The target is a DNA-binding protein from Alphaproteobacteria, possibly a single domain of it.

Target sequence: MDIRDIFAQNIRRVRRQRGVSQEELASLANIDRTYVSALERSVYSASLDVVASIAKALDVEPHELLLKSRRN

Starting nanobody, numbered sequentially along the chain rather than by an antibody scheme: QVQLVESGGGLVQPGGSLRLSCAASGSGFSKAIVGWYRQAPGEQRESVASMFGPDDIEYADSVKGRFTISRDNAKNTVALQMNSLKPEDTAVYYCHALRANSYGYVQYWGQGTQVTVSS

Co-folded model of the target and the binder:
């Protein structure tokens, strides 16, 4: 599984657990909503700074967004 | 750099159709995520349609089943076919392109084209 896919899956999972829409996440992370959607679709590779901004917006540590799903 | 110019807006009655077109100039258009946003008076600009890949398209819920985005890379154009138009679709429509860069992304906007749906 590609790291972009792992990041996309974790953003989607954590965002939904927090009840946060893509638009709300974009606002919290100060990035464009289309870019959030692109990341969740594994279209682009995020910079470390973008990973950190999204993690802060979702109130998790950056490494949590880069760990493989625990469900097998 | 990418420059975007919209066309095809106008006045139409409810239930009618319009086709918007966006002509791109500059390099890199074929690699961009392209889409359409709209802004009604007193409202914030909202995403209407985005094309992330040939078979990977996202529409706003309010336009699903009525609007269709399409793209012609040979002509560097993107189009929005709008059917079954409603008064609530009245807005300025903006062509949008977004590309990743090393810091995040860069985006480009057209100047907008007015669509008015009124009886």
């Amino acid at each position: 599984m590609d790291i972009r896919d792992i990041f996309a899956q974790n953003i989607r999972r954590v965002r939904r657990q927090r009840g946060v829409s893509q638009e709300e996440l974009a606002s919290l992370a100060n990035i464009d909503r289309t870019y959030v959607s692109a990341l969740e679709r594994s279209v682009y590779s995020a910079s470390l700074d973008v990973v950190a901004s999204i993690a802060k917006a979702l109130d998790v540590e950056p490494h949590e967004l880069l760990l493989k799903s625990r469900r097998n | 750099q990418v420059q975007l110019v919209e066309s095809g807006g106008g006045l139409v009655q409810p239930g009618g159709s319009l086709r918007l077109s966006c002509a791109a100039s500059g390099s890199g258009f074929s690699k961009a995520i392209v889409g359409w946003y709209r802004q009604a008076p007193g409202e914030q600009r909202e995403s209407v349609a985005s094309m992330f890949g040939p078979d990977d398209i996202e529409y706003a819920d309010s336009v699903k089943g009525r609007f269709t985005i399409s793209r012609d890379n040979a002509k560097n154009t993107v189009a929005l076919q709008m059917n079954s138009l409603k008064p609530e679709d009245t807005a300025v429509y903006y062509c949008h392109a977004l590309r990743a860069n090393s810091y995040g992304y860069v985006q480009y906007w057209g100047q907008g084209t007015q669509v008015t749906v009124s009886s």

Every structure and every effect on binding described here is a computed prediction, not a measurement.

## Round 1: I33Y

I33, in the binder's CDR1, packs against the target's V43 and Y44. When I33Y is modeled, the complex is strongly destabilized relative to the starting design, which remains the incumbent. No reliable pose emerges, so we can only infer that a tyrosine ring fits poorly where the compact isoleucine sat.

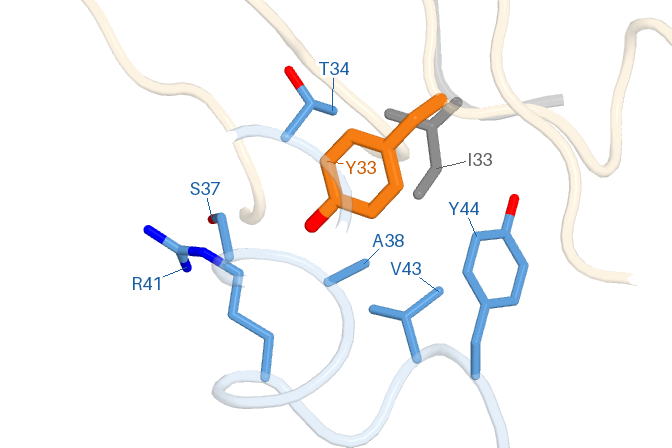
I33Y near target V43 and Y44, with the old side chain in gray, the new one in orange and target residues in blue. Each close-up shows one of several predicted models, with close polar atoms joined by dashes; the text goes by what most predictions agree on, which may be fewer bonds.

## Round 2: Y105F

The binder's Y105, in CDR3, lies against target I31, D32 and Y35 and hydrogen-bonds to the D32 backbone. With Y105F, predicted binding goes down against the incumbent. Phenylalanine keeps the packing, and binder Q107 now leans on D32, but the hydrogen bond is gone. The missing hydroxyl is the likely cost.

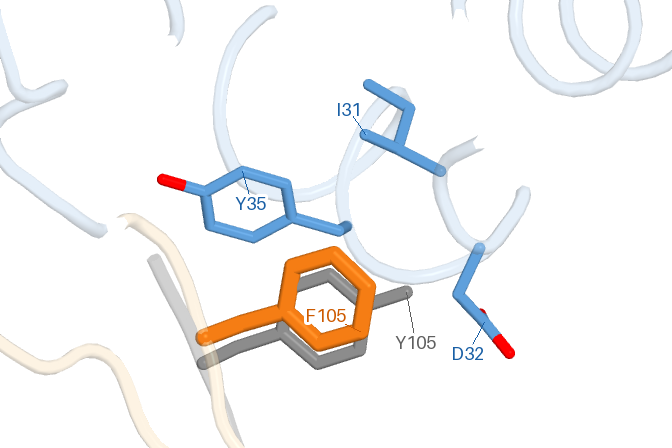
Y105F with target I31, D32 and Y35.

## Round 3: Y105W

Y105W puts a larger ring in place of that same hydrogen-bonding tyrosine. This CDR3 edit is predicted to weaken binding. Tryptophan covers the same target residues, and binder Q107 again meets D32, but the backbone bond is lost. Extra aromatic surface apparently cannot replace it.

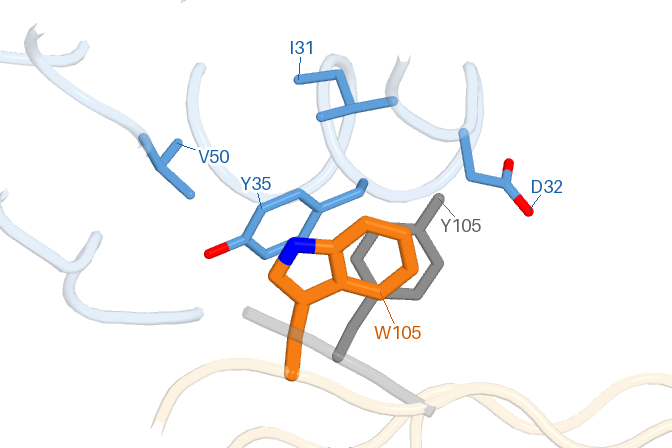
Y105W with target I31, D32, Y35 and V50.

## Round 4: I57V

I57, in the binder's CDR2, only grazes target R41. What I57V produces is essentially unaltered predicted binding, and the incumbent stays. Valine is just as peripheral, so the deleted methyl group was probably doing little at the interface.

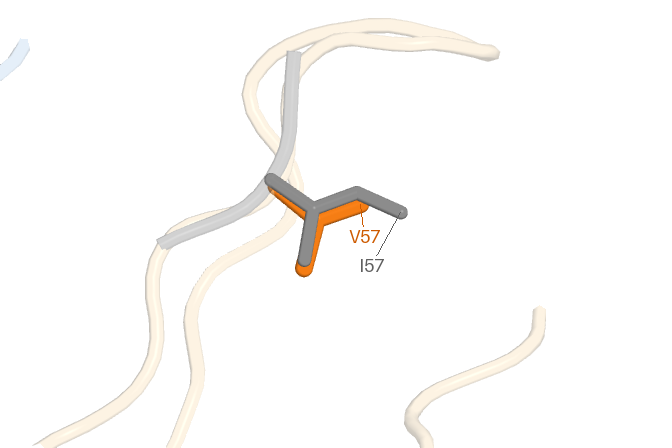
I57V, with no target residue near enough to be drawn.

## Round 5: F52W

The binder's F52, in CDR2, rests on target T34, S37, A38 and R41, all helical, and on V43 in the following loop. When F52W is modeled, the complex is destabilized. The variant cannot be placed with confidence; plausibly the fused rings are too wide for a site that suits a phenyl group.

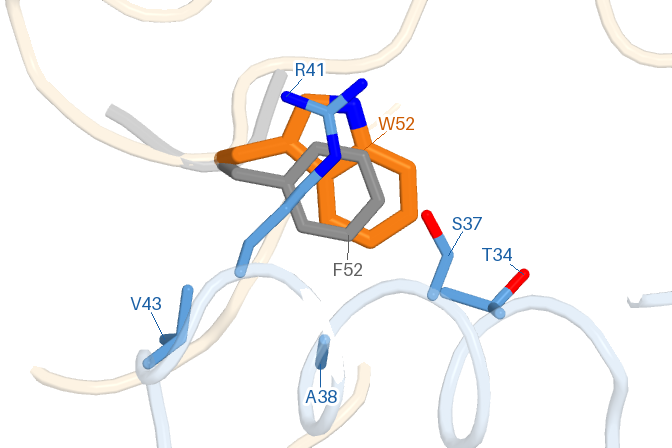
F52W with target T34, S37, A38, R41 and V43.

## Round 6: L98Q

L98, in the binder's CDR3, sits among target D32, T34, Y35 and Y44, and makes a backbone hydrogen bond with Y44. With L98Q, predicted binding falls sharply. There is no dependable pose to inspect, but tucking a polar amide against tyrosine rings would cost desolvation and give up leucine's hydrophobic packing.

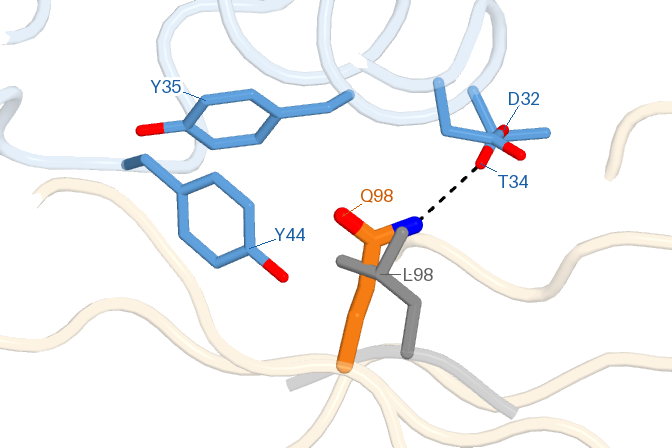
L98Q with target D32, T34, Y35 and Y44.

## Round 7: H96Y

The binder's H96, in CDR3, makes only glancing contact with target D32 and T34. H96Y is predicted to leave binding about as it is, and is not kept. The tyrosine packs on T34 and hydrogen-bonds to it, and binder Q107 bonds to D32, while binder E58 stops packing on target R41. Gains and losses may simply cancel.

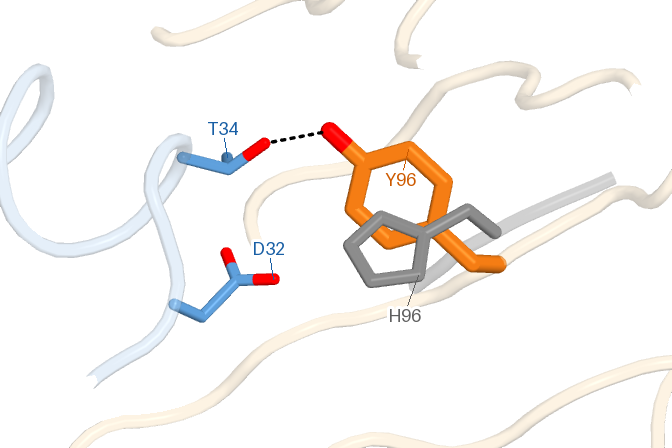
H96Y with target D32 and T34.

## Round 8: Y105N

Y105N swaps the binder ring lying on target I31, D32 and Y35 for a small amide. What it produces is much weaker predicted binding, with no settled pose. Asparagine can donate a hydrogen bond, but it is probably too short to reach the tyrosine's partner, and it offers little packing surface.

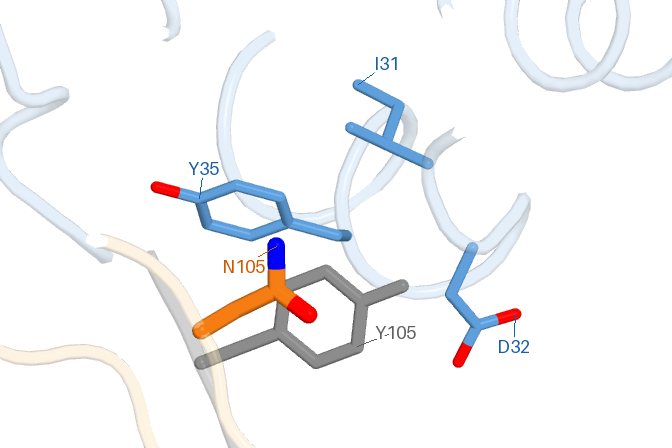
Y105N with target I31, D32 and Y35.

## Round 9: Y105I

Y105I replaces the same binder tyrosine, with its ring packing and bond to the target backbone, by a branched aliphatic group. When it is modeled, the complex is severely destabilized and the pose becomes uncertain. Hydrophobicity alone seems insufficient; the flat aromatics fared better, so shape probably matters.

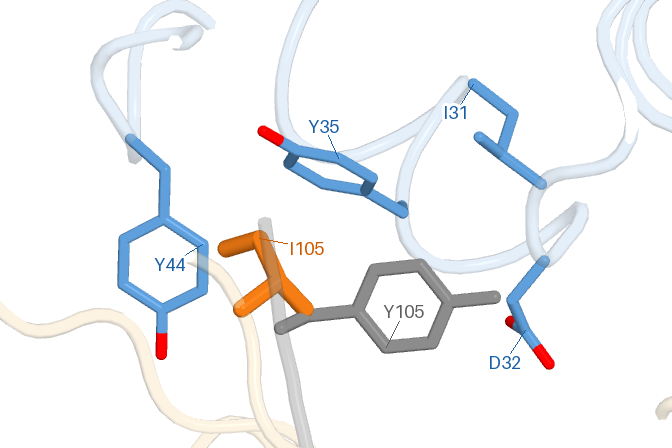
Y105I with target I31, D32, Y35 and Y44.

## Round 10: F52G

F52G removes the binder side chain that spans the target surface from T34 to V43. Predicted binding drops far below the incumbent's, and no credible pose is found. Glycine presumably leaves that surface uncovered and loosens CDR2. Taken with tryptophan, this suggests a site that is particular about size.

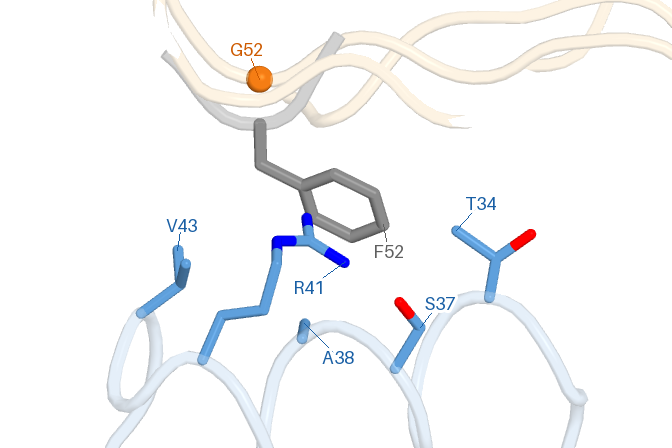
F52G with target T34, S37, A38, R41 and V43.

## Round 11: Y105E

Y105E introduces an acid where the binder's tyrosine contacts target I31, D32 and Y35. This edit is predicted to weaken binding greatly, and the pose is unresolved. Beyond losing the ring, it would bring a carboxylate close to the negative D32, with no proton to donate to the backbone.

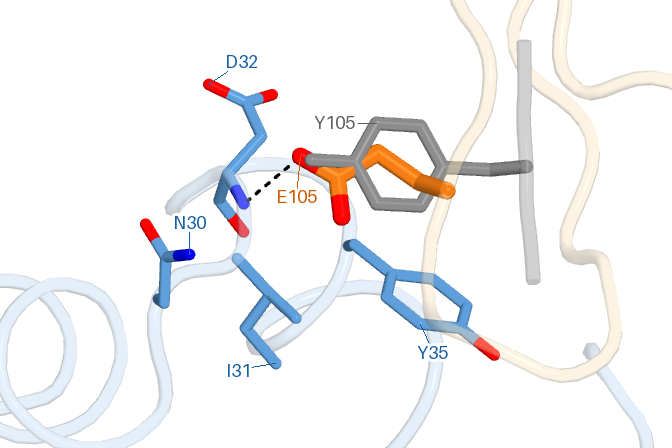
Y105E with target N30, I31, D32 and Y35.

## Round 12: L98E

L98E puts a charge on the binder position nestled among target D32, T34, Y35 and Y44. What it produces is far weaker predicted binding, without a trustworthy pose. Repulsion from D32 may contribute, but neutral glutamine also did badly, so lost hydrophobic packing is the simpler explanation.

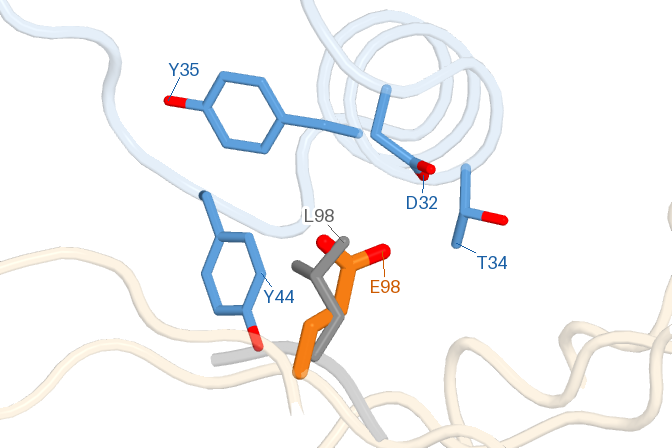
L98E laid onto the earlier design's pose, with target D32, T34, Y35 and Y44.

## Round 13: E58Y

The binder's E58, in CDR2, forms salt bridges with target R33 and R41, packs on R41 and hydrogen-bonds to S37. When E58Y is modeled, the complex is about as stable as before, and the incumbent stands. Tyrosine gives all that up to lie against R33, while binder Q107 picks up D32. Exposed salt bridges often yield little net energy, which may explain the even trade.

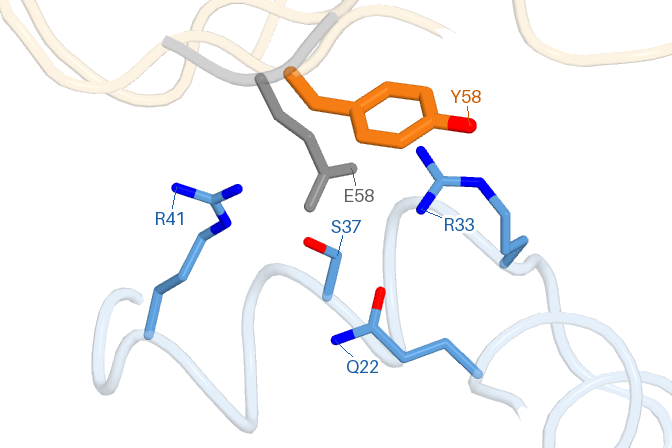
E58Y with target Q22, R33, S37 and R41.

## Round 14: Y105A

Y105A trims the binder ring on target I31, D32 and Y35 to a methyl group. Predicted binding goes down. Alanine touches only Y35, and target D32 loses its hydrogen bond to binder Y37 but gains a bond and packing from binder Q107. That rearrangement might cushion the loss, though the contacts do not establish why alanine fares better than asparagine, isoleucine or glutamate.

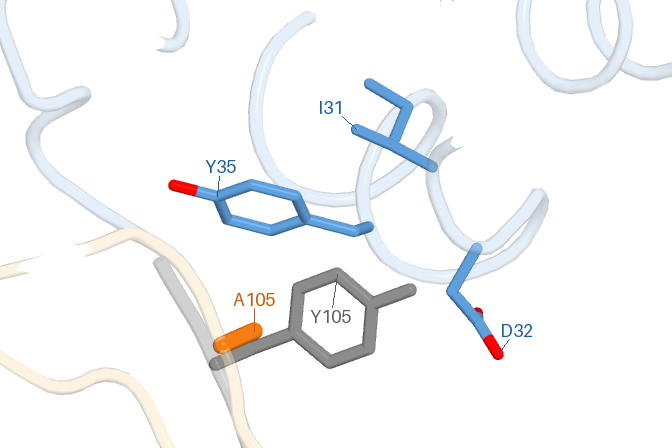
Y105A with target I31, D32 and Y35.

## Round 15: Y103H

Y103, in the binder's CDR3, just brushes target S47 and V50. Y103H is predicted to leave binding roughly unchanged, and is not carried forward. Histidine stays equally marginal, with binder Q107 again settling against target D32. The position probably lies too far out on the rim for this swap to matter.

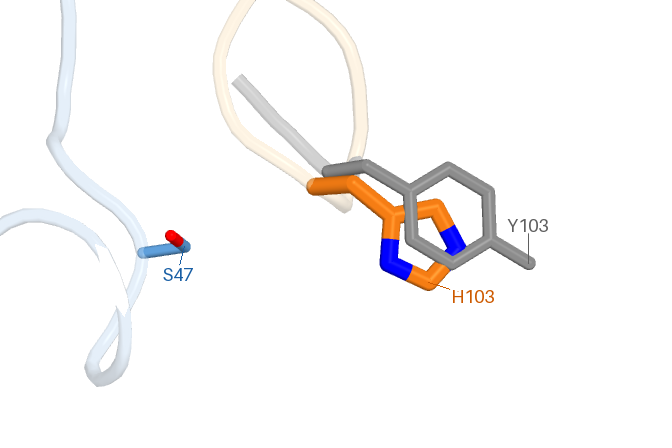
Y103H with target S47.

## Round 16: A32F

The binder's A32, in CDR1, is in faint contact with target Y44. What A32F produces is tighter predicted binding, and it becomes the incumbent. The phenylalanine has no persistent contact with the target, so the contacts do not explain the gain. It might support the conformation of the binder's own loops, but that is conjecture.

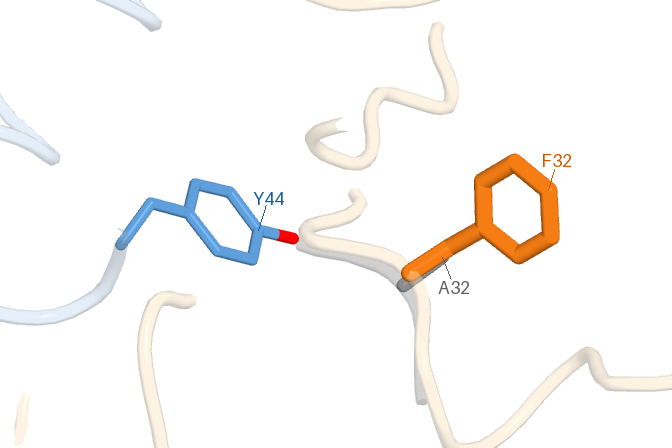
A32F with target Y44.

## Round 17: Q107V

In the incumbent, now carrying A32F, the binder's CDR3 residue Q107 scarcely reaches target D32. When Q107V is modeled, the complex is stabilized, and the edit is kept. Valine packs on D32, binder H96 hydrogen-bonds to D32, and binder L98 gains packing on target T34. Hydrogen bonds from binder Y37 to D32 and from the binder's G104 backbone to target Y35 are lost. Steadier contact around D32 may outweigh those losses.

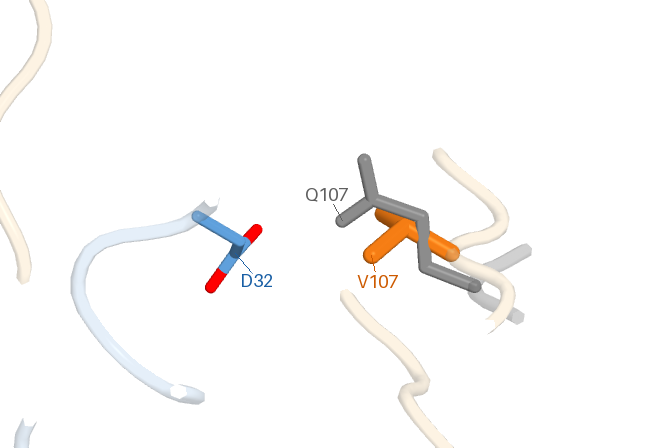
Q107V with target D32.

## Round 18: F52Y

F52Y, made on the A32F/Q107V incumbent, adds a hydroxyl to the binder ring covering target T34, S37, A38, R41 and V43. Predicted binding stays level, so phenylalanine is retained. Tyrosine preserves the packing and adds a hydrogen bond to S37, which may only repay the cost of desolvating the hydroxyl. The six-membered ring appears to be what counts.

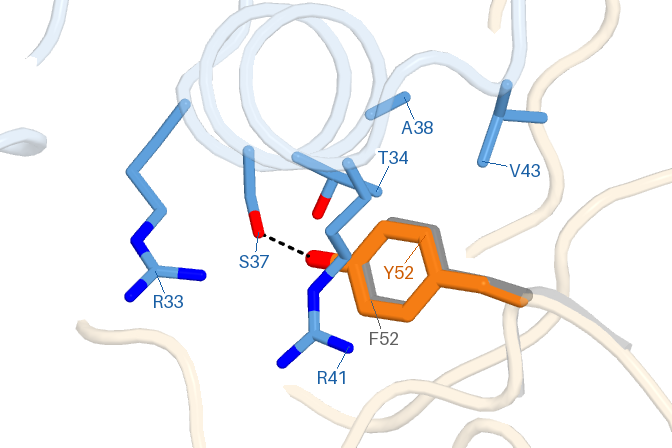
F52Y with target R33, T34, S37, A38, R41 and V43.

## Round 19: V107H

The binder's V107 packs against target D32. V107H is predicted to strengthen binding, and it becomes the incumbent. Histidine keeps the packing and adds a hydrogen bond to D32, although binder L98 loses its packing on target T34. Both valine and histidine engage D32 more steadily than glutamine did, and the imidazole probably gains further by offering the acid a donor.

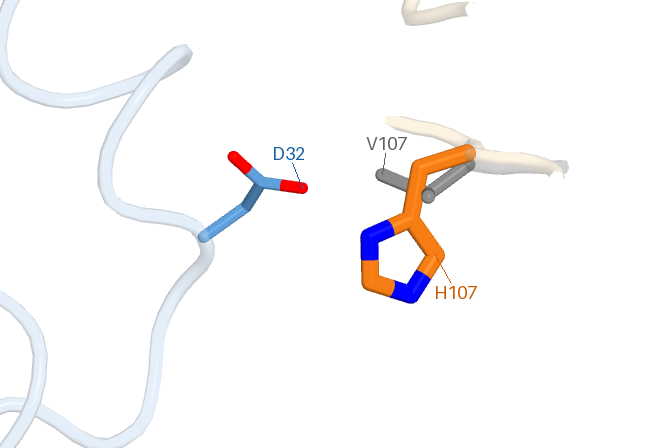
V107H with target D32.

## What this target wants

The best design overall is A32F/Q107H, predicted to bind far better than the starting nanobody and with a confidently placed interface.

Final sequence: QVQLVESGGGLVQPGGSLRLSCAASGSGFSKFIVGWYRQAPGEQRESVASMFGPDDIEYADSVKGRFTISRDNAKNTVALQMNSLKPEDTAVYYCHALRANSYGYVHYWGQGTQVTVSS

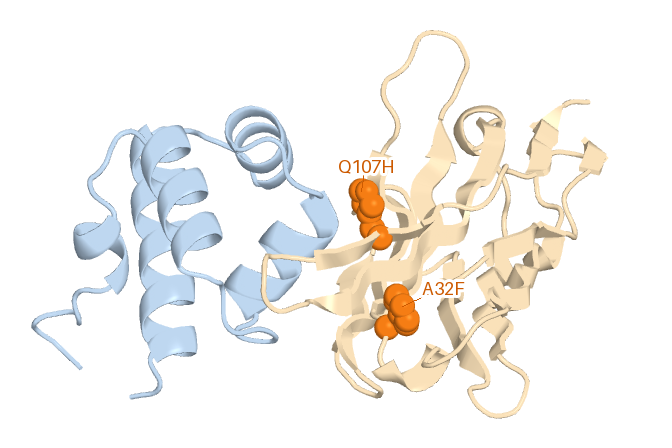
The whole final complex, with the target in pale blue, the binder in pale orange and side chains that differ from the start as orange spheres.

The predictions favor a core of well-fitted hydrophobic and aromatic side chains on the binder. Position 52 wants phenylalanine or tyrosine over the target's T34 to V43 surface. Position 98 favors leucine, which ends up against target D32 and Y35, and position 33 favors isoleucine over tyrosine beside target Y44. At 105, tyrosine beats every alternative tried, probably because it both packs on target I31, D32 and Y35 and bonds to the D32 backbone.

Around that core, the predictions favor hydrogen-bond donors for target D32, supplied by binder H96 and H107, and phenylalanine at binder position 32, for reasons that remain unclear. Binder D56 and E58 pair with the target's arginines, though tyrosine serves about as well at 58. The swaps tried at binder positions 57, 96 and 103 make little predicted difference.

What the predictions disfavor on the binder is a bulky ring at 33, tryptophan or glycine at 52, an amide or acid at 98, and any tested replacement of Y105, especially asparagine, isoleucine or glutamate.